The target is the protein component of ribonuclease P from Bacteroidales, part of the enzyme that trims precursor tRNAs. The site is a mostly helical surface with some adjoining loop, and the binder is a nanobody of 113 residues.

Target sequence: MPEKENQYTLCKEERLYAEKRIEALFAGGSSFIAYPLRVVYITRECNLEDGLPTVSILTSVSKKRFKRAVKRNRVKRLIREAYRLNKNEFIEFAAQSGKSFDIAFLYLKSELPTYSEIEKAVLKTINTLNGKNQLESKSENNS

Starting nanobody: DVQLVESGGGLVQPGGSLRLSCAASESIANWYMMAWYRQGPGEQRELVAVIYSLGFALYADSVKGRFTISRDNAKNMVYLLMSNLRPEDTAVYYCNRVNAEPWGQGTQVTVSS

Backbone model:
Amino acid sequence: MPEKENQYTLCKEERLYAEKRIEALFAGGSSFIAYPLRVVYITRECNLEDGLPTVSILTSVSKKRFKRAVKRNRVKRLIREAYRLNKNEFIEFAAQSGKSFDIAFLYLKSELPTYSEIEKAVLKTINTLNGKNQLESKSENNS
Amino acid sequence: DVQLVESGGGLVQPGGSLRLSCAASESIANWYMMAWYRQGPGEQRELVAVIYSLGFALYADSVKGRFTISRDNAKNMVYLLMSNLRPEDTAVYYCNRVNAEPWGQGTQVTVSS
């Protein structure tokens, strides 16, 4: 049953936390290229008692790439669909790492992509994150 | 409506073992996180273990090394194998999808000499 009782209270807290998370992401996040996407991400350590690791995404397509909102929204929908279809891999990866992830997908082209092109980039994102996590774990074990 | 039926609880001595079962009324193959929770007397329901669709499992610190969660998608079953039980494990145990309602009736586990 959807709950509407505390909508305004939750919205205030959600907007405040989301805004701070977005600010942290772009101020201090790490990045890499999974062409045609630039991926910016930040992690937070998770204590299972406080909740399960989460993955949250946002998509960005600048007006510099497309003047028309219809095209920008089409690209955003393709990215969200590719993520949705592969969400299990992202969520399970976060759980394995013991960290929550905030991820921004920034579109780099001025041409509309194919879905296949976007899906490959989204999958490359999880492979790249997995590689970085392994290096971090290896450093901790060896230090 | 999804129905979840927990079973396998009982009275056991400290150090003993129990295997809890959770039967779902529909296919669990598309449920990417299944969990066991427990609620002791006067306490809030707490997460005990989670199993992801690809097989990775997480455990609360209080049960690590003693409990094992597993799932059998073909049988629509989720299990919790509990070993080396302690009196503080006494609770009603519930299974569910993470962050979902409704809850089943649960199965009582009582650890007492």

The site includes the target's Leu48, Glu49, Asn88, Ile91, Glu92, Ala95 and Gln96 in helices, and its Leu52 and Pro53 in a loop. Numbering is sequential along each chain, not by an antibody scheme. Every structure here is a model, and every effect on binding is a prediction from scoring those models rather than a measurement. Each mutant is made from the template, meaning the best design so far, and compared with it.

## Mutant 1

Q: What happens when the binder's Leu58, in CDR2, is changed to Lys?

A: The mutant scores far below the template. Leu58 rests against the target's Leu48 and Ala95, whereas the lysine version cannot be placed reliably on the target. A charge is probably costly to bury between two nonpolar side chains.

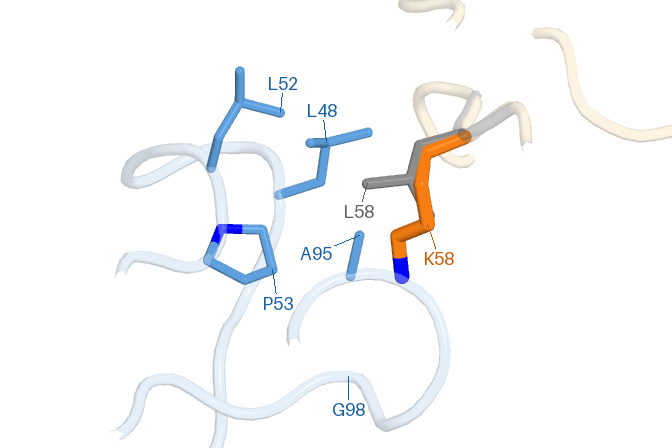
Leu58 to Lys, overlaid on the template's pose near target Leu48, Leu52, Pro53 and Ala95, with the old side chain gray, the new one orange and target residues blue. Throughout, dashed lines are the polar contacts of just the one model drawn; the description keeps to bonds found in a majority of the models.

## Mutant 2

Q: How does the binder fare with two CDR2 edits, Val50 to Leu and Tyr59 to Phe?

A: It scores below the template. Val50 touches the target's Leu52 and Tyr59 only grazes its Leu48; the mutant's position is uncertain. Leucine may crowd the space that valine fills, but the two edits cannot be judged separately.

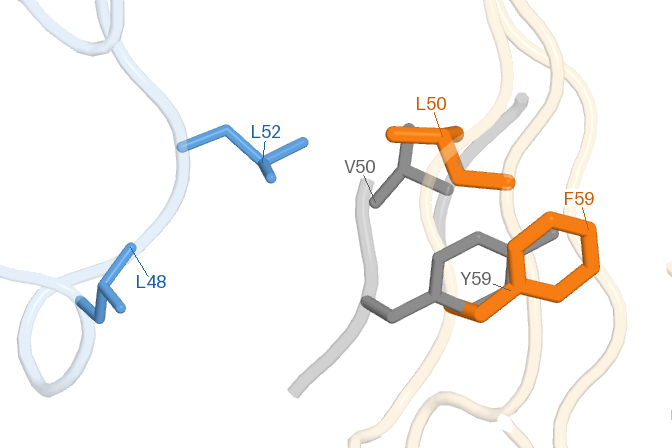
Val50 to Leu and Tyr59 to Phe, with target Leu48 and Leu52.

## Mutant 3

Q: What about Tyr52 to His together with Leu58 to Phe, both in the binder's CDR2?

A: This pair lands far below the template. Tyr52 lies across the target's Ile91, Glu92 and Ala95, with Leu58 meeting Ala95 and Leu48. No dependable pose remains. A smaller, more polar ring at 52 or a bulkier side chain at 58 could each spoil the fit.

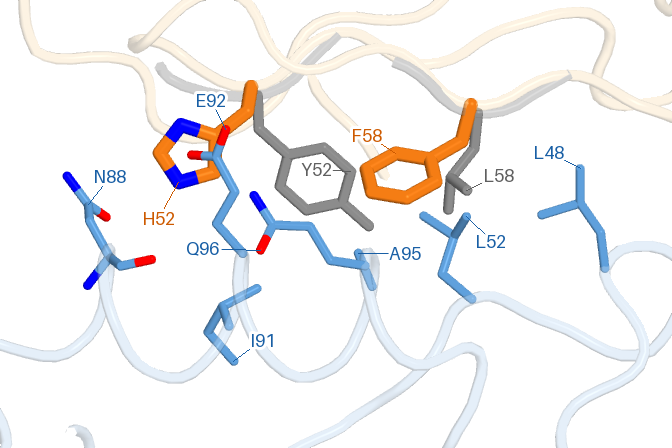
Tyr52 to His and Leu58 to Phe, overlaid on the template's pose near target Leu48, Ile91, Glu92 and Ala95.

## Mutant 4

Q: What comes of changing the binder's Phe56, also in CDR2, to His?

A: The score falls far below the template's. Phe56 covers the target's Glu92, Ala95 and Gln96, and its backbone hydrogen-bonds to Glu92. With histidine, the model finds no convincing arrangement, which suggests that a nonpolar surface matters more here than a ring.

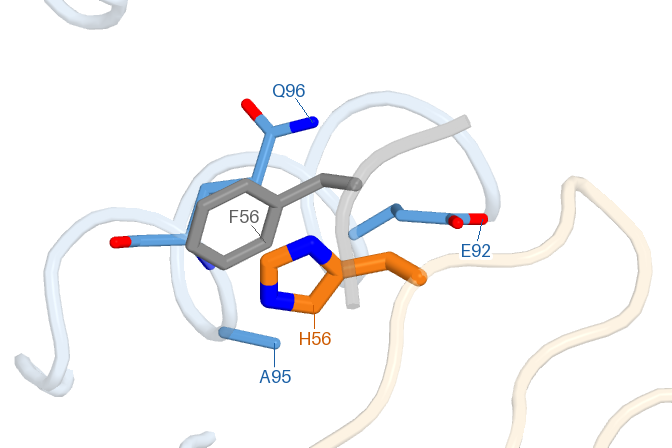
Phe56 to His, with target Glu92, Ala95 and Gln96.

## Mutant 5

Q: Where does Val50 to Ser leave the binder?

A: Far below the template. Valine's contact with the target's Leu52 gives way to an unresolved pose. Serine is smaller and polar, so it probably leaves that leucine without a hydrophobic partner.

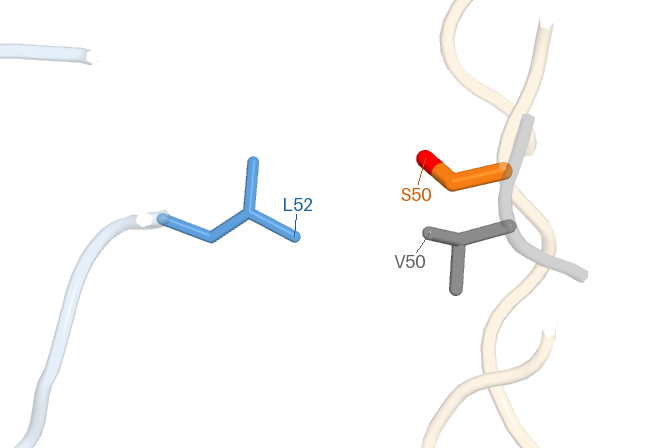
Val50 to Ser, with target Leu52.

## Mutant 6

Q: The binder's Leu54 sits in CDR2 beside the target's Glu89 and Glu92. What does Leu54 to Arg do?

A: The mutant scores about level with the template, which stays. Arginine replaces leucine's packing against Glu89 with a salt bridge, keeping both the packing and the backbone hydrogen bond at Glu92. The binder's Gly55, however, loses its own bond to Glu92. Gain and loss may cancel, or the salt bridge may be worth little in competition with water.

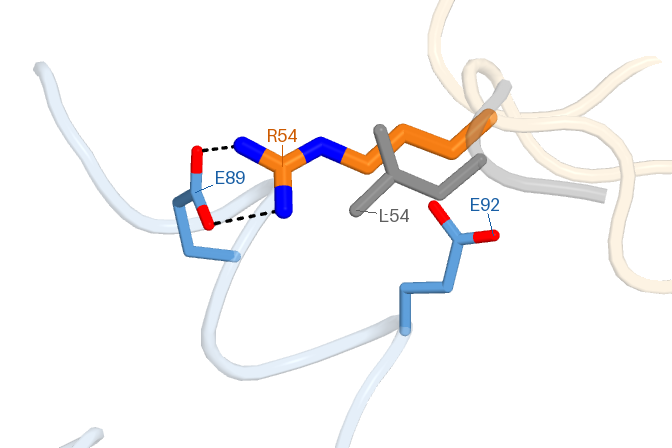
Leu54 to Arg, with target Glu89 and Glu92.

## Mutant 7

Q: How does the binder respond to Phe56 to Tyr?

A: Its score is essentially unchanged, and the template stands. Tyrosine covers the target's Glu92, Ala95 and Gln96 as phenylalanine does and keeps the backbone bond, though Gly55 again lets go of Glu92. The added hydroxyl makes no new bond, and the large hydrophobic ring presumably does the same job as before.

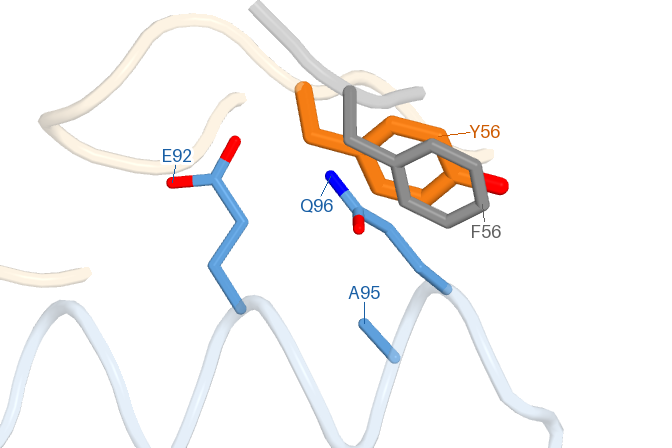
Phe56 to Tyr, with target Glu92, Ala95 and Gln96.

## Mutant 8

Q: What follows from Gly55 to Pro in the binder's CDR2?

A: This one scores below the template. Gly55 bonds through its backbone to the target's Glu92, while the proline version has no trustworthy pose. Proline lacks an amide hydrogen, but mutants 6 and 7 lose this bond at no apparent cost, so its rigid ring may also distort the loop.

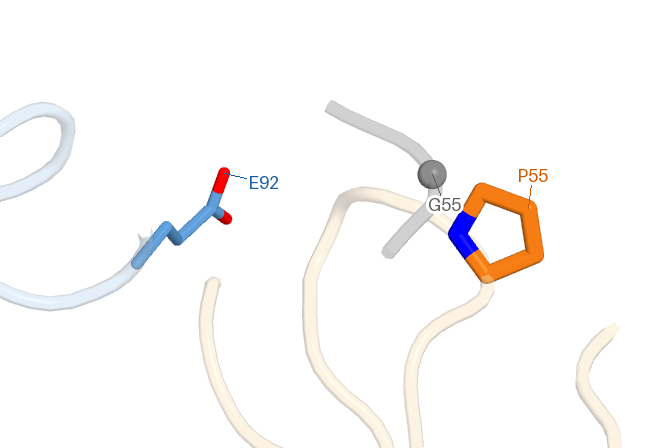
Gly55 to Pro, with target Glu92.

## Mutant 9

Q: And if Gly55 to Pro is combined with Phe56 to Gly?

A: The combination scores far below the template. Both binder residues normally bond to the target's Glu92, and the mutant cannot be located with confidence. The drop exceeds that with proline alone, plausibly because glycine leaves nothing to cover the target's Ala95 and Gln96.

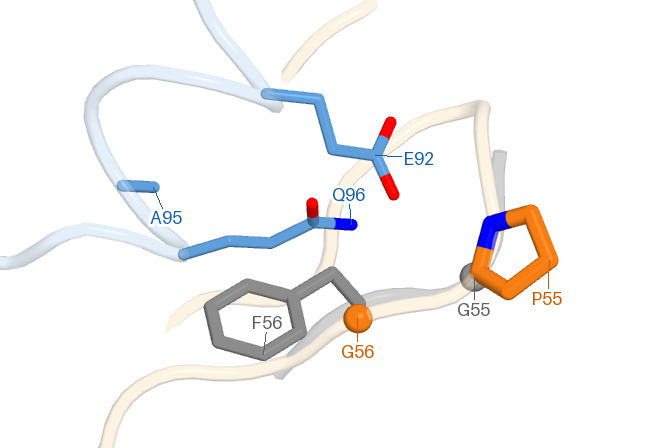
Gly55 to Pro and Phe56 to Gly, overlaid on the template's pose near target Glu92, Ala95 and Gln96.

## Mutant 10

Q: How do Tyr52 to Leu and Leu58 to Met work together in the binder?

A: They put it far below the template. The original pair spans the target's Leu48, Ile91, Glu92 and Ala95; the new pair yields no reliable placement. Both replacements are hydrophobic, so shape seems to count too, although either edit could be responsible.

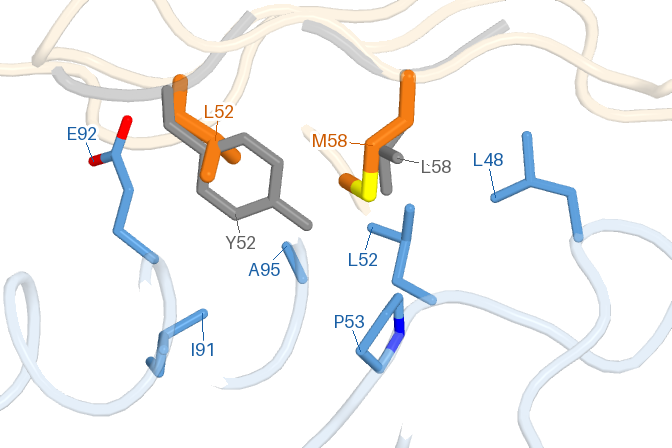
Tyr52 to Leu and Leu58 to Met, with target Leu48, Ile91, Glu92 and Ala95.

## Mutant 11

Q: In CDR1, what is the effect of changing the binder's Tyr32 to Phe?

A: The mutant scores above the template and replaces it. Tyrosine touches only the target's Asn88, whereas phenylalanine also reaches Ile91 and Glu92. Without the hydroxyl, the ring can probably settle closer to the helix. Elsewhere in the binder, Tyr52 leaves Ile91, Ser53 loses a hydrogen bond to Asn88, and Leu58 trades the target's Leu48 for Pro53. Phe32 is carried forward.

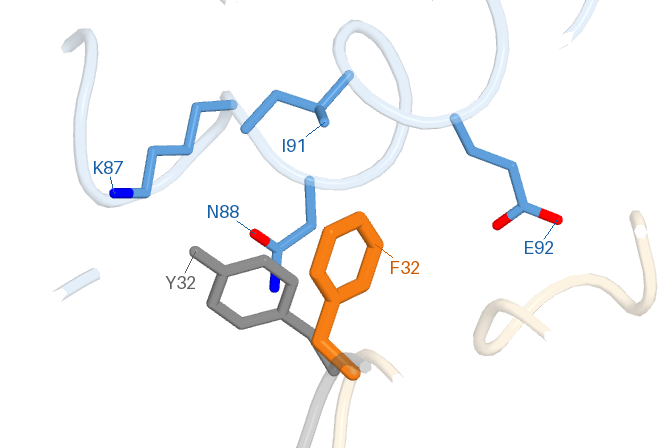
Tyr32 to Phe, with target Asn88, Ile91 and Glu92.

## Mutant 12

Q: What do Tyr52 to Lys and Gly55 to His do to the binder?

A: Together they score far below the template. Tyr52 now rests on the target's Glu92 and Ala95, and Gly55 bonds to Glu92; the mutant has no clear pose. One edit adds charge and the other adds bulk, and this pair alone cannot say which matters.

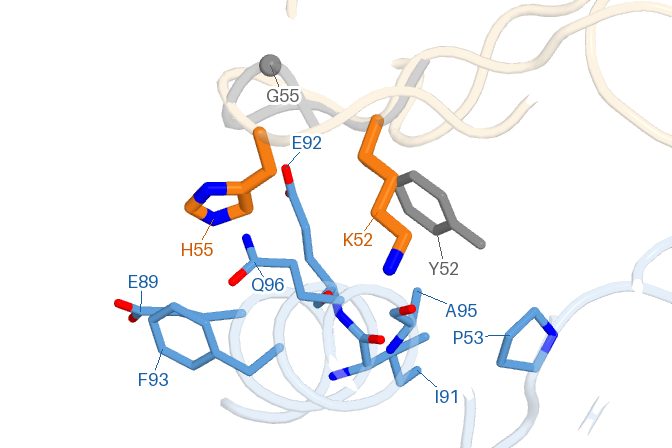
Tyr52 to Lys and Gly55 to His, overlaid on the template's pose near target Ile91, Glu92 and Ala95.

## Mutant 13

Q: How does the binder do with Tyr52 to Leu plus Phe56 to Thr?

A: It comes in below the template. The new leucine touches the target's Ile91 and Glu92 but loses tyrosine's contact with Ala95. Threonine keeps the backbone bond and the contacts with Ala95 and Gln96, swapping packing on Glu92 for another hydrogen bond. The binder's Val50 and Leu58 pick up the target's Leu48, while Phe32 loses Glu92. These gains apparently do not repay the loss of two aromatic rings.

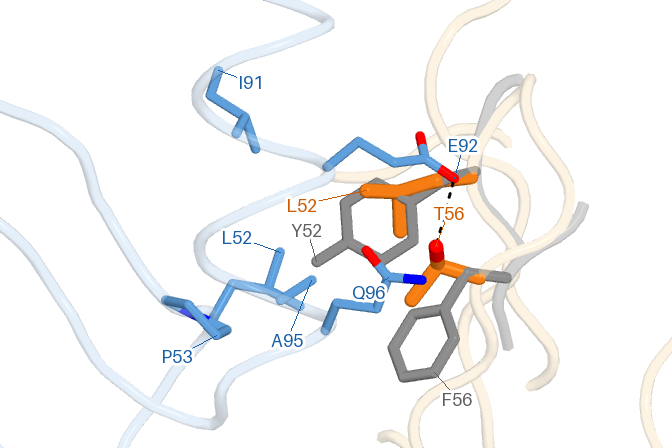
Tyr52 to Leu and Phe56 to Thr, with target Ile91, Glu92, Ala95 and Gln96.

## Mutant 14

Q: What does the binder's Tyr52 to Lys do by itself?

A: Alone, it also scores far below the template. The ring against the target's Glu92 and Ala95 is gone, and the model cannot settle on a pose. Lysine could in principle pair with glutamate, but this position seems to need a broad packing surface. This edit would suffice to explain mutant 12.

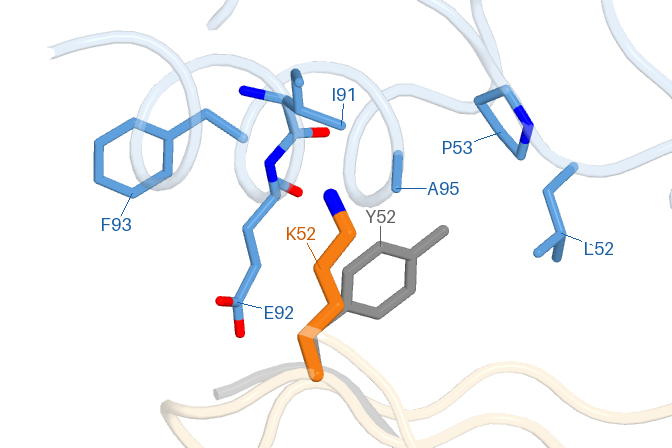
Tyr52 to Lys, overlaid on the template's pose near target Ile91, Glu92 and Ala95.

## Mutant 15

Q: Back in CDR1, what results from Phe32 to Asn?

A: A score below the template's. Asparagine touches and hydrogen-bonds to the target's Asn88, but does not reach Ile91 or Glu92 as phenylalanine does. The polar bond appears to be worth less than the ring's wider coverage.

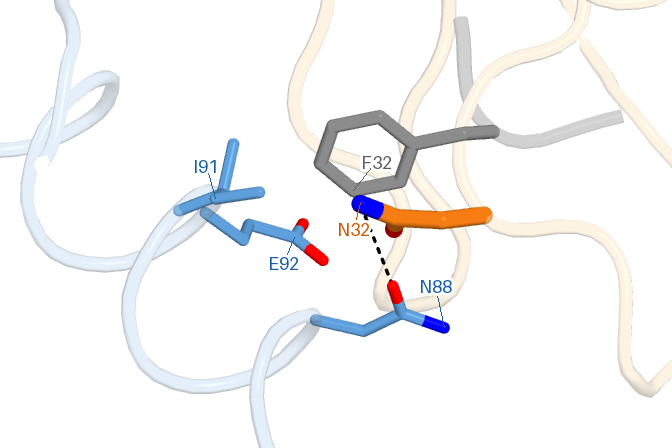
Phe32 to Asn, with target Asn88, Ile91 and Glu92.

## Mutant 16

Q: What happens with the binder edits Phe32 to Asp and Tyr59 to Asn?

A: The mutant scores below the template. Aspartate merely brushes the target's Asn88, giving up Ile91 and Glu92, and position 59 skims the target's Leu48 before and after. The binder shifts: its framework Leu47 leaves the target's Leu48 and Leu52, and its Leu58 moves from Pro53 to Leu48. Mutant 15 points to the lost ring as a likely cause, but neither edit is isolated here.

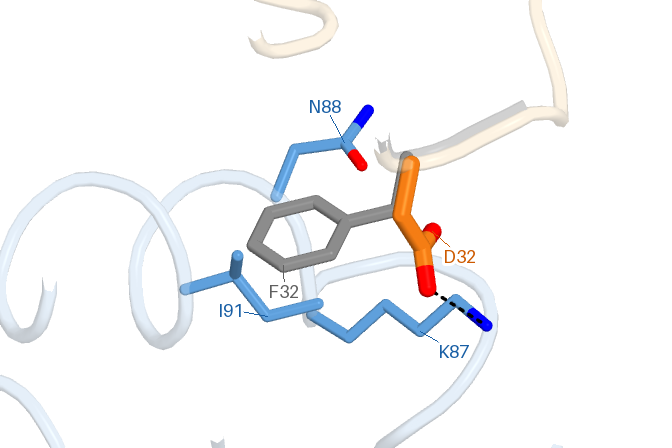
Phe32 to Asp, with the old binder laid onto the new pose beside target Lys87, Asn88 and Ile91.

## Mutant 17

Q: How does the binder fare with Leu54 to Gln and Phe56 to Val?

A: It scores far above the template and takes its place, so both edits are kept. Like their predecessors, both residues touch the target's Glu92 and bond to it through the backbone, and valine still meets Ala95 and Gln96. The differences lie nearby: the binder's Ser53 gains a hydrogen bond to Glu92, and its Leu58 gains packing on the target's Leu48 and Ala95. Compact valine may let CDR2 sit closer, and glutamine may suit the acidic surroundings, but the credit belongs to the pair.

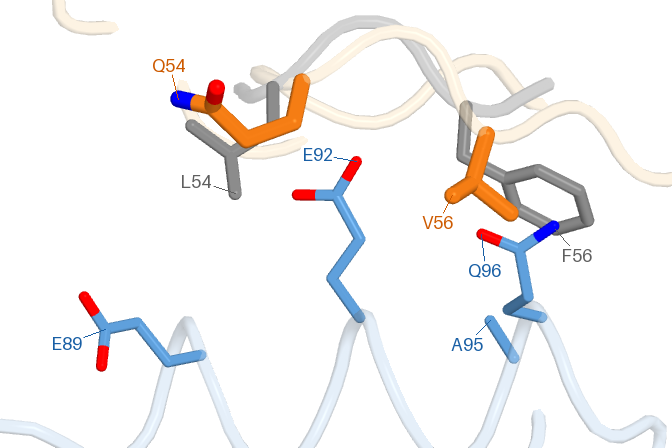
Leu54 to Gln and Phe56 to Val, with target Glu89, Glu92, Ala95 and Gln96.

## Mutant 18

Q: What does Val56 to Lys do to the binder?

A: The score drops far below the template's. Valine fits against the target's Glu92, Ala95 and Gln96, while lysine leaves the pose undetermined. As with histidine, a strongly polar side chain seems ill suited to covering Ala95, even with a glutamate next door.

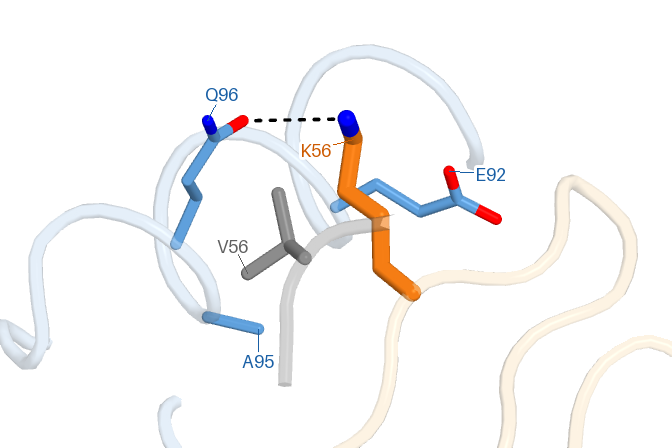
Val56 to Lys, with target Glu92, Ala95 and Gln96.

## What the target wants

The best design is mutant 17, which carries Tyr32 to Phe, Leu54 to Gln and Phe56 to Val. It scores far above the starting nanobody, and its predicted interface is moderately confident.

Final sequence: DVQLVESGGGLVQPGGSLRLSCAASESIANWFMMAWYRQGPGEQRELVAVIYSQGVALYADSVKGRFTISRDNAKNMVYLLMSNLRPEDTAVYYCNRVNAEPWGQGTQVTVSS

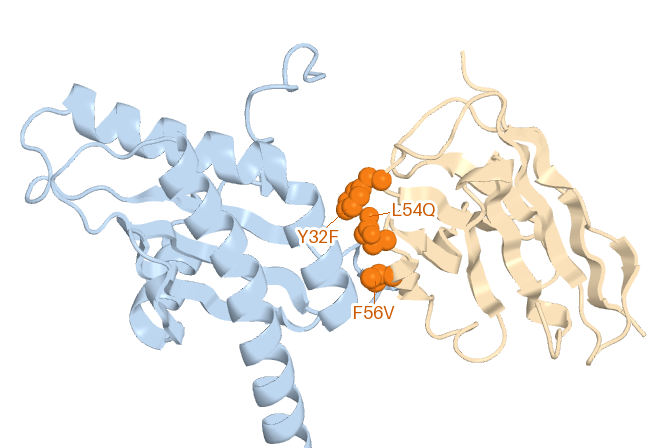
The final complex, with the target pale blue, the binder pale orange and the side chains that differ from the start as orange spheres.

The predictions favor a binder that surrounds the target's Glu92 with hydrogen bonds, here from Ser53 and the backbone of positions 54 to 56, and flanks them with nonpolar packing. They favor phenylalanine at binder position 32, against the target's Asn88 and Ile91, and tyrosine at 52, against Glu92 and Ala95. Position 56 does best with a hydrophobic side chain, with valine beside Gln54 the top pairing, while 54 tolerates polarity or positive charge. The binder's Val50 and Leu58, supported by Leu47 and Val98, cover the target's nonpolar Leu48, Leu52 and Pro53. The binder's Asp61 touches the target's Glu49 and bonds to it through the backbone, but brings like charges close together, a possible weakness that remains untested.

The predictions disfavor lysine at binder positions 52, 56 and 58, histidine at 56, small polar residues at 32 and 50, and proline in place of Gly55. At this site, a new salt bridge or hydrogen bond is not expected to strengthen binding if it comes at the expense of well-fitted packing.